# Shaping a minibinder for a ribonuclease P protein

The target is the protein component of ribonuclease P, the enzyme that trims precursor tRNAs, from an unclassified gammaproteobacterium. The binding site spans a set of strands and the helices and loops around them.

Target sequence: MLYKFQPYRRLKKNKDFRSVLSKSQKVSQAYLLAVYQTNDRPNARLGVAVSKRVAKLAVARNRIKRVIRESFRLSQNQLPTIDIVVIVRSEGGNADKKRLRETIDKLWKKLTVPLQLP

The binder is a helical miniprotein of 89 residues.

Starting sequence: MTEKEKKILKEGKKILKKALKDLEKIEKLMDKGSKDSEKELWKTYDAVEKLFEILEEVGNESEEFKKLFKEVIWAYADADDLLDEAEEQ

Predicted structure:
């Protein structure tokens, strides 16, 4: 079964997140910063922010976000059930699409629960 | 923590509190189709982005700074998500 047709889940409603902010954990991979926390939902959810210092034009920021969102969509069934925000810092503006994809895939690996072998 | 860092923390909390209130109002206006919401959204986004950058640069490890930084990260994502929604319409 290919999961690439499954839509990714977006973070909404900052009010829900304020009650659990003390439980949030932080992880970095190069120019990506992420904060995440467990949720009560059947799936992981993603929020993305891209600094205007990375890309001033909305279309350019949206290109960067779509790389991250596509990687998330392909990885979401392997992630724990977390709400995660990924922020692309200014150094990300020098990264091409391939490097950005490699960087975000490494970030997911830090969060992926490894298979347990007997 | 330095006096400069204490001042940043105090001002940062005020900026975040206002930004969260403004984001809530903006979301309601966008649900009603108001074009004025987009201008206010950009102002709020810029304020949150600037606060994020200041806190990241300061990098203080006190629990108060870490809590504010996490709250700002979530607000930043909320503002960015609303921008996506506005630009898709």
């Amino acid at each position: 079964m290919l999961y690439k047709f499954q839509p990714y889940r977006r973070l909404k409603k900052n009010k829900d997140f304020r009650s659990v902010l003390s439980k949030s954990q932080k992880v970095s991979q190069a120019y990506l910063l992420a904060v995440y926390q467990t949720n009560d939902r059947p799936n992981a959810r993603l929020g993305v922010a891209v600094s205007k210092r990375v890309a001033k034009l909305a279309v350019a920021r949206n290109r960067i976000k779509r790389v991250i969102r596509e990687s998330f969509r392909l990885s979401q069934n392997q992630l724990p059930t977390i709400d995660i925000v990924v922020i692309v810092r200014s150094e990300g503006g020098n990264a091409d699409k391939k490097r950005l994809r490699e960087t975000i895939d490494k970030l997911w690996k830090k969060l992926t629960v490894p298979l347990q072998l007997p | 923590m330095t006096e400069k860092e204490k001042k940043i923390l105090k001002e940062g909390k005020k900026i975040l509190k206002k930004a969260l209130k403004d984001l809530e109002k903006i979301e309601k206006l966008m649900d009603k189709g108001s074009k004025d919401s987009e201008k206010e959204l950009w102002k709020t986004y810029d304020a949150v982005e600037k606060l994020f950058e200041i806190l990241e640069e300061v990098g203080n490890e006190s629990e108060e700074f870490k809590k504010l930084f996490k709250e700002v990260i979530w607000a930043y994502a909320d503002a960015d998500d609303l921008l996506d929604e506005a630009e898709e319409q």

All structures and outcomes here come from computation, and none has been checked by experiment. Each variant is made from the best design so far and compared with it, and its mutations carry forward only if it does better. The mutations come in pairs, so their separate effects can only be inferred.

## Helices 2 and 3 against the loops and strands

Evaluate the effect of E53K and E87D on the binder's affinity for the target.

Prediction: Affinity decreases sharply. In the starting design, binder Glu53 hydrogen-bonds to target Ser51 and lies against Arg53, while binder Glu87 only grazes the target. The variant cannot be placed reliably, so its contacts are unknown, but a lysine beside the target's arginine would plausibly be repelled.

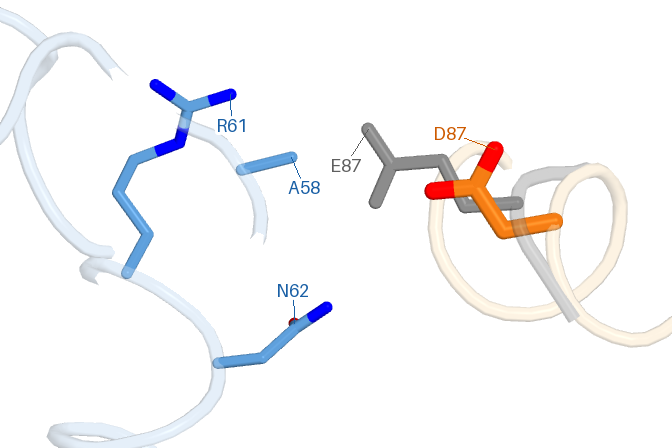
E87D overlaid on the earlier pose near target Ala58, Arg61 and Asn62, with the old side chain gray, the new one orange and target residues blue. These views use one predicted model apiece and draw its polar contacts as dashes; the text counts only contacts that most of the models share.

Say whether E49Q with E87Q raises binding.

Prediction: It doesn't; it lowers it. Binder Glu49 hydrogen-bonds to target Ser51 and the backbone of Lys52. The variant's placement is uncertain, but both mutations remove negative charge near basic target residues, which may weaken the attraction.

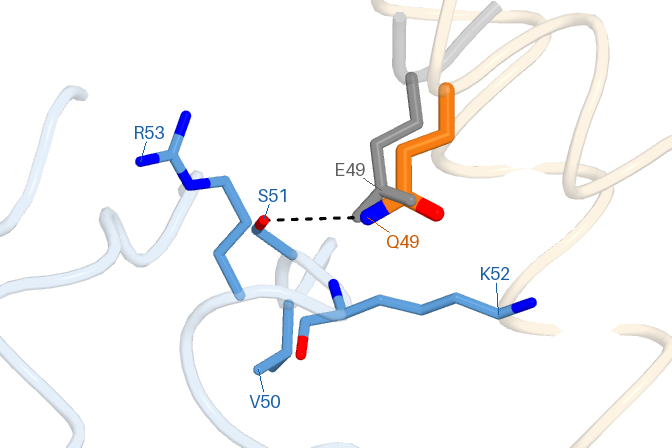
E49Q beside target Val50, Ser51, Lys52 and Arg53.

Do F69M and D80F improve binding to the target?

Prediction: No, they make it much worse. Binder Phe69 rests on target Leu33, and binder Asp80 forms a salt bridge with target Lys65 and a hydrogen bond to the Val50 backbone. No dependable structure emerges, but phenylalanine can make neither polar interaction, a likely cost.

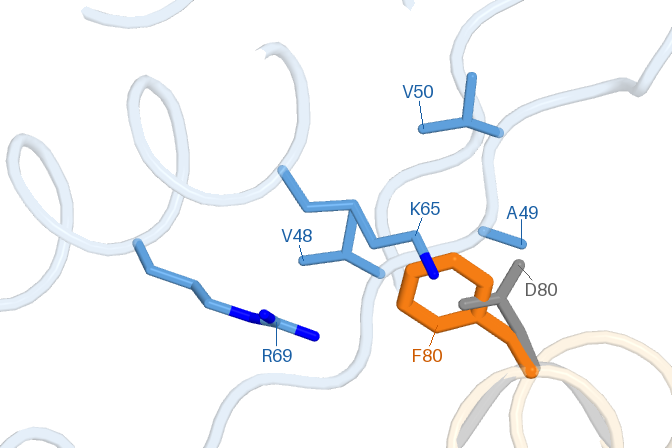
D80F overlaid on the earlier pose, with target Ala49, Val50, Lys65 and Arg69.

F52T with E87W: keep or toss, as far as binding goes?

Prediction: Toss; binding worsens greatly. Binder Phe52 covers Leu33 and Ile87 on the target's strands. Threonine is probably too small and polar to replace it, though without a trustworthy pose the bulky tryptophan cannot be excused.

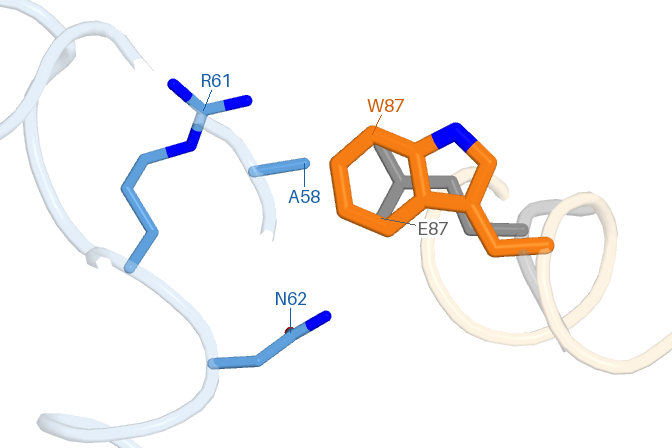
E87W overlaid on the earlier pose, near target Ala58, Arg61 and Asn62.

Evaluate the effect of L20Q and F52Y on affinity.

Prediction: Affinity falls steeply, and the starting design stays. Binder Leu20, on helix 1, only brushes target Asn14 and Arg18. The new contacts are unresolved: tyrosine may push a hydroxyl into the nonpolar patch beneath binder Phe52, or glutamine may disturb the binder's own packing.

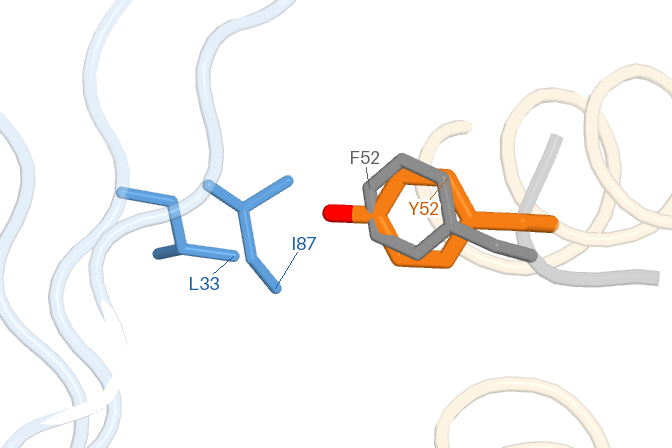
F52Y with target Leu33 and Ile87.

## The face of helix 3

Say whether K70Y with D84E raises binding.

Prediction: It does, by a wide margin, and both mutations carry forward. Binder Tyr70 gives up lysine's hydrogen bond to the target's Ser24 backbone, but stays against that residue and reaches Val35. The longer Glu84 keeps the salt bridges to target Lys65 and Arg69 and adds contact with Asn62. Either gain may outweigh the loss of binder Tyr76's hydrogen bond to the target's Ser51 backbone.

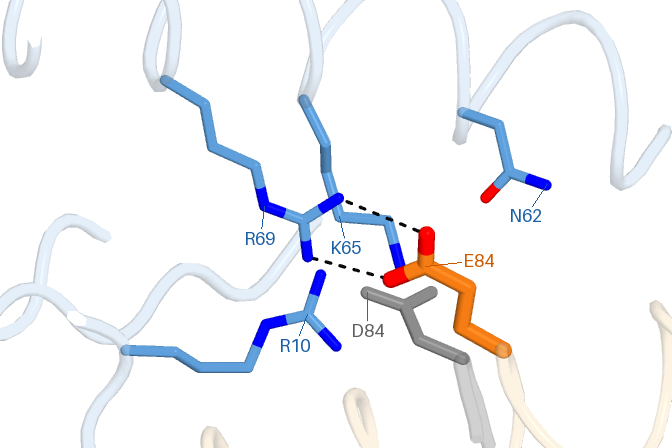
D84E among target Arg10, Asn62, Lys65 and Arg69.

Do Y76L and E84D improve binding?

Prediction: No, binding is far worse. Binder Tyr76 lies on target Ala49 and Ile87, whereas leucine finds no lasting contact. Binder Asp84 still pairs with target Lys65 but loses Arg69 and Asn62. Both replacements seem to lack reach here.

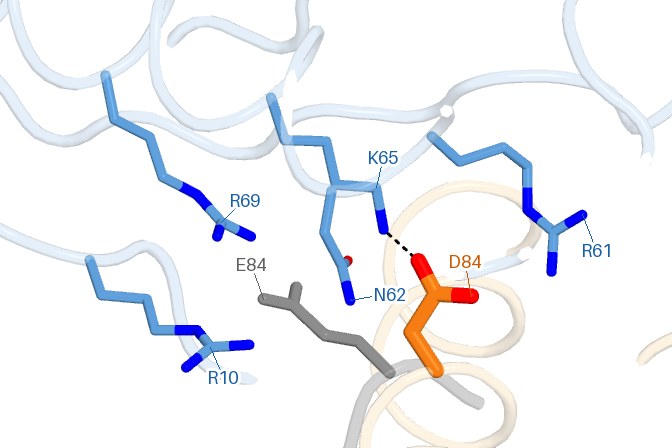
E84D with target Arg61, Asn62, Lys65 and Arg69.

W74F with E84D: keep or toss?

Prediction: Toss; binding worsens. Binder Trp74 sits among target Leu11, Phe17, Leu21 and Val85. Phenylalanine retains these and adds Val35, but loses Asn14, Asp83 and Ile84. Binder Asp84 keeps its salt bridges this time, yet leaves target Asn62. Either smaller side chain could be responsible.

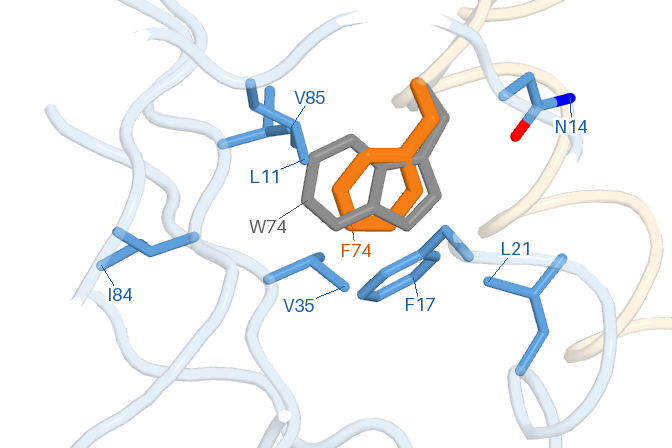
W74F among target Leu11, Phe17, Leu21, Val35 and Val85.

Evaluate the effect of F52E and Y76Q on affinity.

Prediction: Affinity drops heavily. Both original rings touch target Ile87, and with polar replacements the binder shifts position. Its Glu52 hydrogen-bonds to the target's Lys52 backbone, and its Gln76 to the Val50 backbone. These bonds, and new salt bridges elsewhere, apparently cannot repay the lost hydrophobic contact.

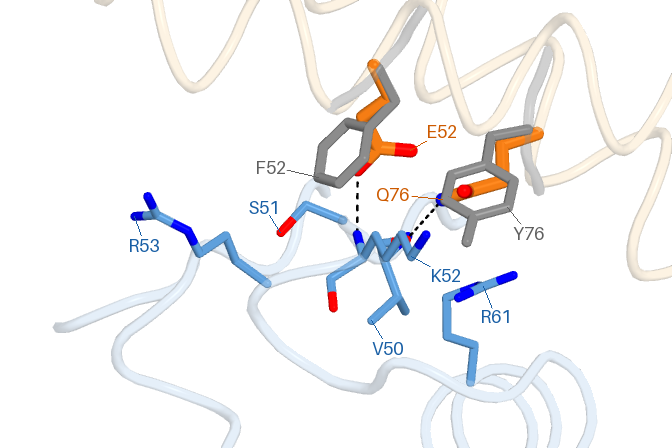
Y76Q and F52E near target Val50, Lys52 and Arg61, with the old binder overlaid on the new pose.

Say whether W74F with D78F raises binding.

Prediction: It does, and both mutations join the best design so far. Binder Phe74 touches target Phe17, Val35 and Val85, a smaller footprint than tryptophan's. Neither aspartate nor phenylalanine at binder position 78 holds a consistent contact here, so the contacts do not explain the gain. Since W74F fares worse when paired with E84D, the partner mutation appears to matter.

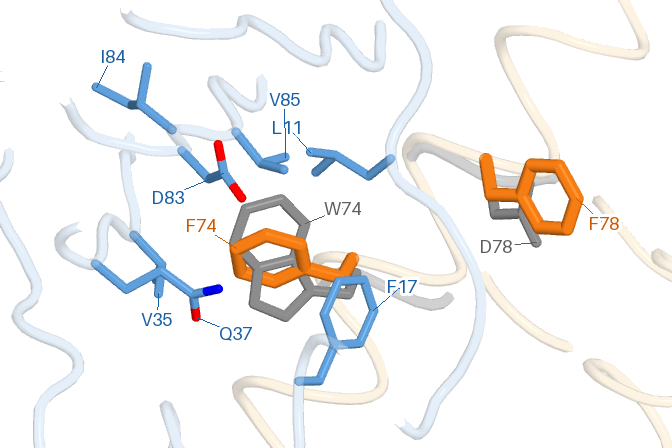
W74F and D78F with target Leu11, Phe17, Val35 and Val85.

## The hydrophobic patch and its rim

Do E56D and Y70H improve binding to the target?

Prediction: Yes, and both carry forward. Binder Asp56 preserves the salt bridge to target Arg89. Binder His70 keeps tyrosine's contacts with target Ser24 and Val35, adds Gln25 and hydrogen-bonds to Ser24, so a small polar ring may suit this partly polar rim. Helix 1 also gains contact with target Asn14, through binder Glu24 and Glu27.

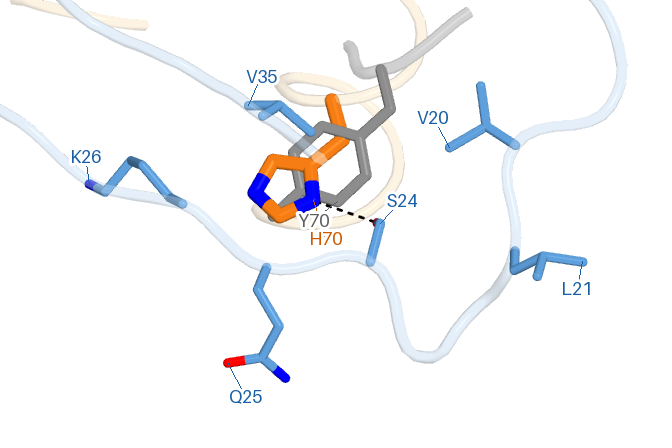
Y70H beside target Ser24, Gln25, Lys26 and Val35.

E24W with F74I: keep or toss?

Prediction: Toss; binding suffers badly. Binder Trp24 touches target Asn14, as glutamate does. In the best design so far, binder Phe74 spans target Leu11, Phe17, Val20, Val35 and Val85, but isoleucine reaches only Phe17 and Val20. Losing the strand contacts is a likely cause, although Trp24 may contribute.

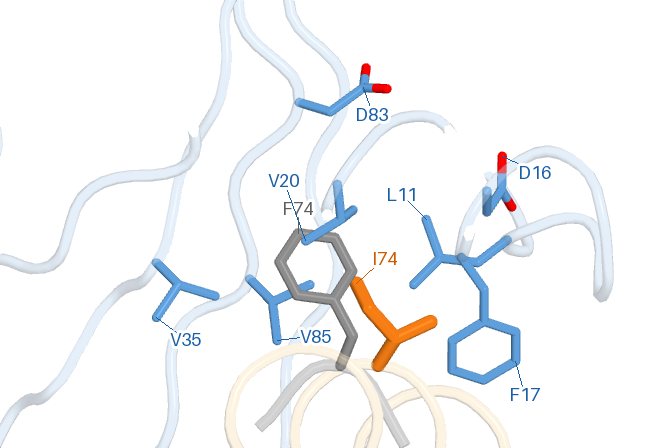
F74I among target Leu11, Phe17, Val20, Val35 and Val85.

Evaluate the effect of H70Y and E87M on affinity.

Prediction: Affinity decreases. Binder Tyr70 loses the hydrogen bond to target Ser24 and trades Gln25 for Lys26. Binder Glu87 by now forms a salt bridge with target Arg61, which methionine exchanges for contact with Ala58. Helix 1 also loses its hold on target Lys13 and Asn14, so the cost may be spread out.

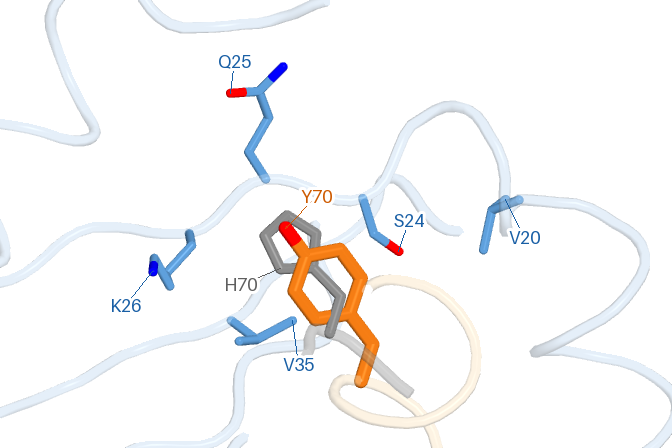
H70Y with target Ser24, Gln25, Lys26 and Val35.

Say whether E24L with F74L raises binding.

Prediction: It doesn't; binding weakens. Binder Leu24 still meets target Asn14, though other helix 1 contacts disappear. Binder Leu74 keeps target Phe17, Val20 and Val85 and adds Leu21, but misses Leu11 and Val35. As with isoleucine, a branched side chain seems to cover this patch less well than a ring.

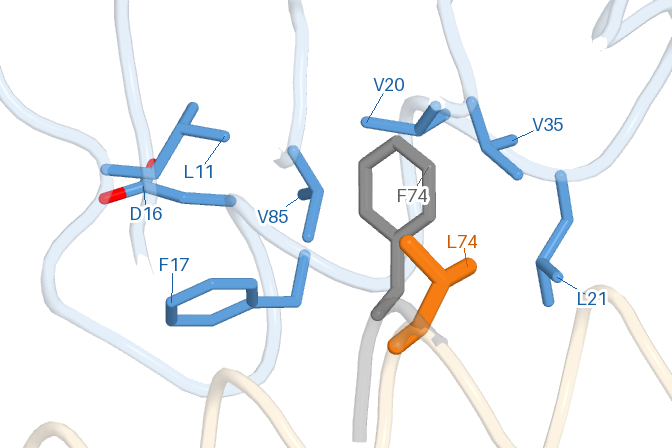
F74L among target Leu11, Phe17, Val20, Leu21, Val35 and Val85.

Do D56E and Y76E improve binding?

Prediction: No, they make it worse. Either acid at binder position 56 pairs with target Arg89. Binder Glu76 stays on target Ala49 but leaves Ile87, and binder Tyr45 loses its hydrogen bond to the target's Val50 backbone. Every replacement of Tyr76 gives up Ile87 and appears in a poorer variant, suggesting that the ring matters.

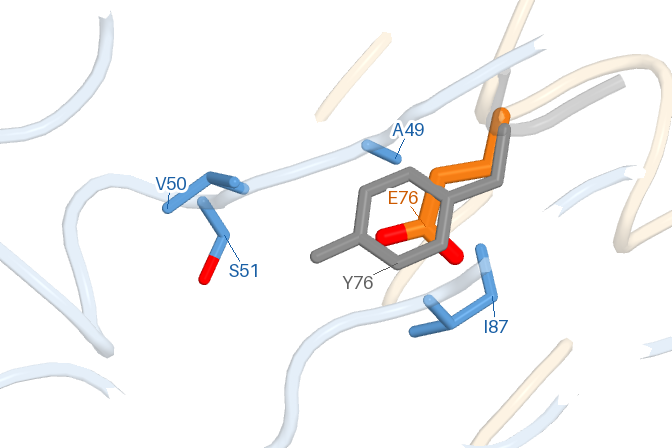
Y76E beside target Ala49, Val50, Ser51 and Ile87.

## The charged edges

D46Y with H70Q: keep or toss?

Prediction: Toss; binding is much weaker. Binder Tyr46 leans on target Lys52 but cannot reproduce aspartate's salt bridge. Binder Gln70 hydrogen-bonds to target Ser24 and touches Val35, losing Gln25. Because position 70 retains much of its role, the missing charge pair is the likelier cause, perhaps along with lost helix 1 contacts.

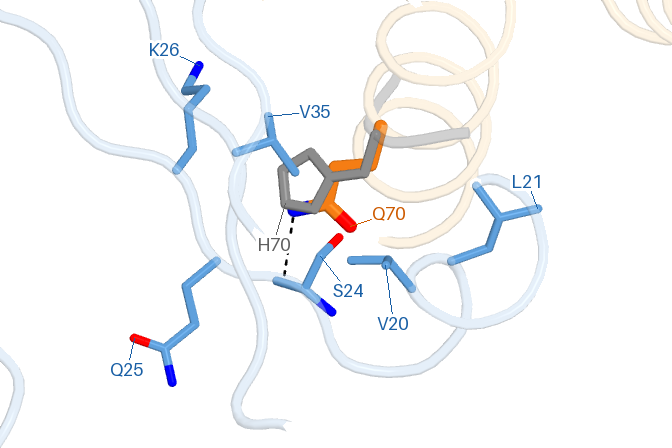
H70Q near target Ser24, Gln25 and Val35.

Evaluate the effect of E71T and E87D on affinity.

Prediction: There is no discernible effect, so neither mutation is adopted. Binder Thr71 loses contact with target Val20, and binder Asp87 loses the salt bridge to target Arg61. Both interactions appear dispensable. This also hints that E53K drives the loss in its earlier pairing with E87D, although the surrounding design differs.

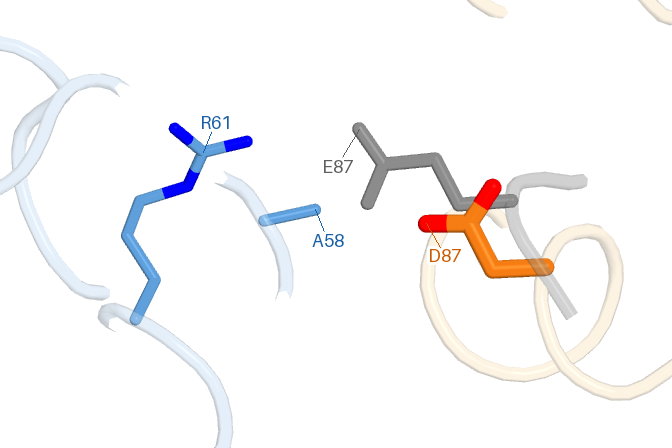
E87D with target Ala58 and Arg61.

Say whether D31V with E84M raises binding.

Prediction: It doesn't; it reduces it. Binder Asp31 pairs with target Lys13, while valine makes no persistent contact. Binder Met84 lies against target Asn62 and Lys65 but cannot form the salt bridges to Lys65 and Arg69. Nonpolar contact seems a poor substitute for charge here.

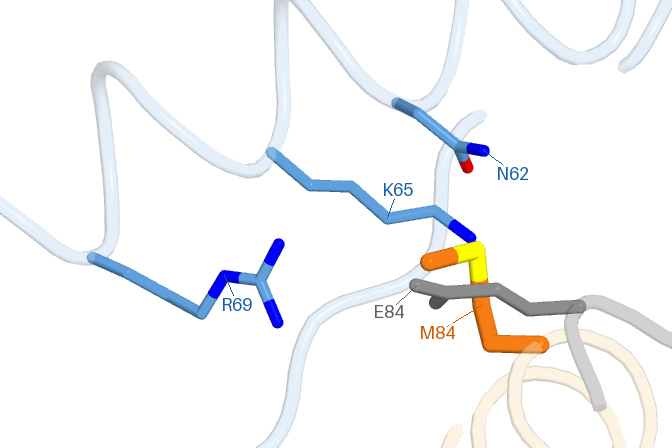
E84M beside target Asn62, Lys65 and Arg69.

## What the target wants from a binder

The best design overall is the variant that introduces E56D and Y70H. It differs from the start by E56D, K70H, W74F, D78F and D84E, and is predicted to bind far better.

Final sequence: MTEKEKKILKEGKKILKKALKDLEKIEKLMDKGSKDSEKELWKTYDAVEKLFEILDEVGNESEEFKKLFHEVIFAYAFADDLLEEAEEQ

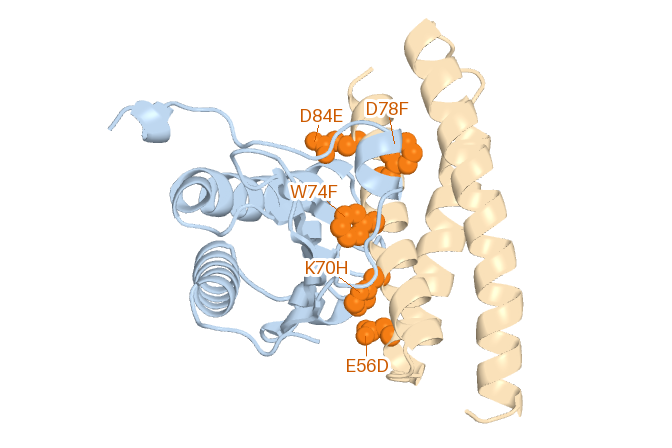
The final complex, with the target pale blue, the binder pale orange and side chains that differ from the start as orange spheres.

The predictions favor a hydrophobic, largely aromatic centre. Binder Phe52, Phe69, Ile73 and Tyr76 together cover target Leu33, Val35, Ala49, Val85 and Ile87. A ring at binder position 74 spans from target Phe17 to the strands, and in the final model binder Phe78 rests on target Asn14 and Phe17. At the rim, histidine at binder position 70 combines packing with a hydrogen bond to target Ser24.

Around this centre, the predictions favor acids facing the target's basic residues: Asp31 for Lys13, Asp46 for Lys52, Glu53 for Arg53, Asp56 for Arg89, Asp80 for Lys65, and Glu84 for Lys65 and Arg69. Binder Glu49 adds hydrogen bonds to the target's Ser51 loop, while positions 71 and 87 look more tolerant.

The changes to avoid, as far as paired mutations reveal, are making the central rings polar or aliphatic and removing or reversing the surrounding negative charges.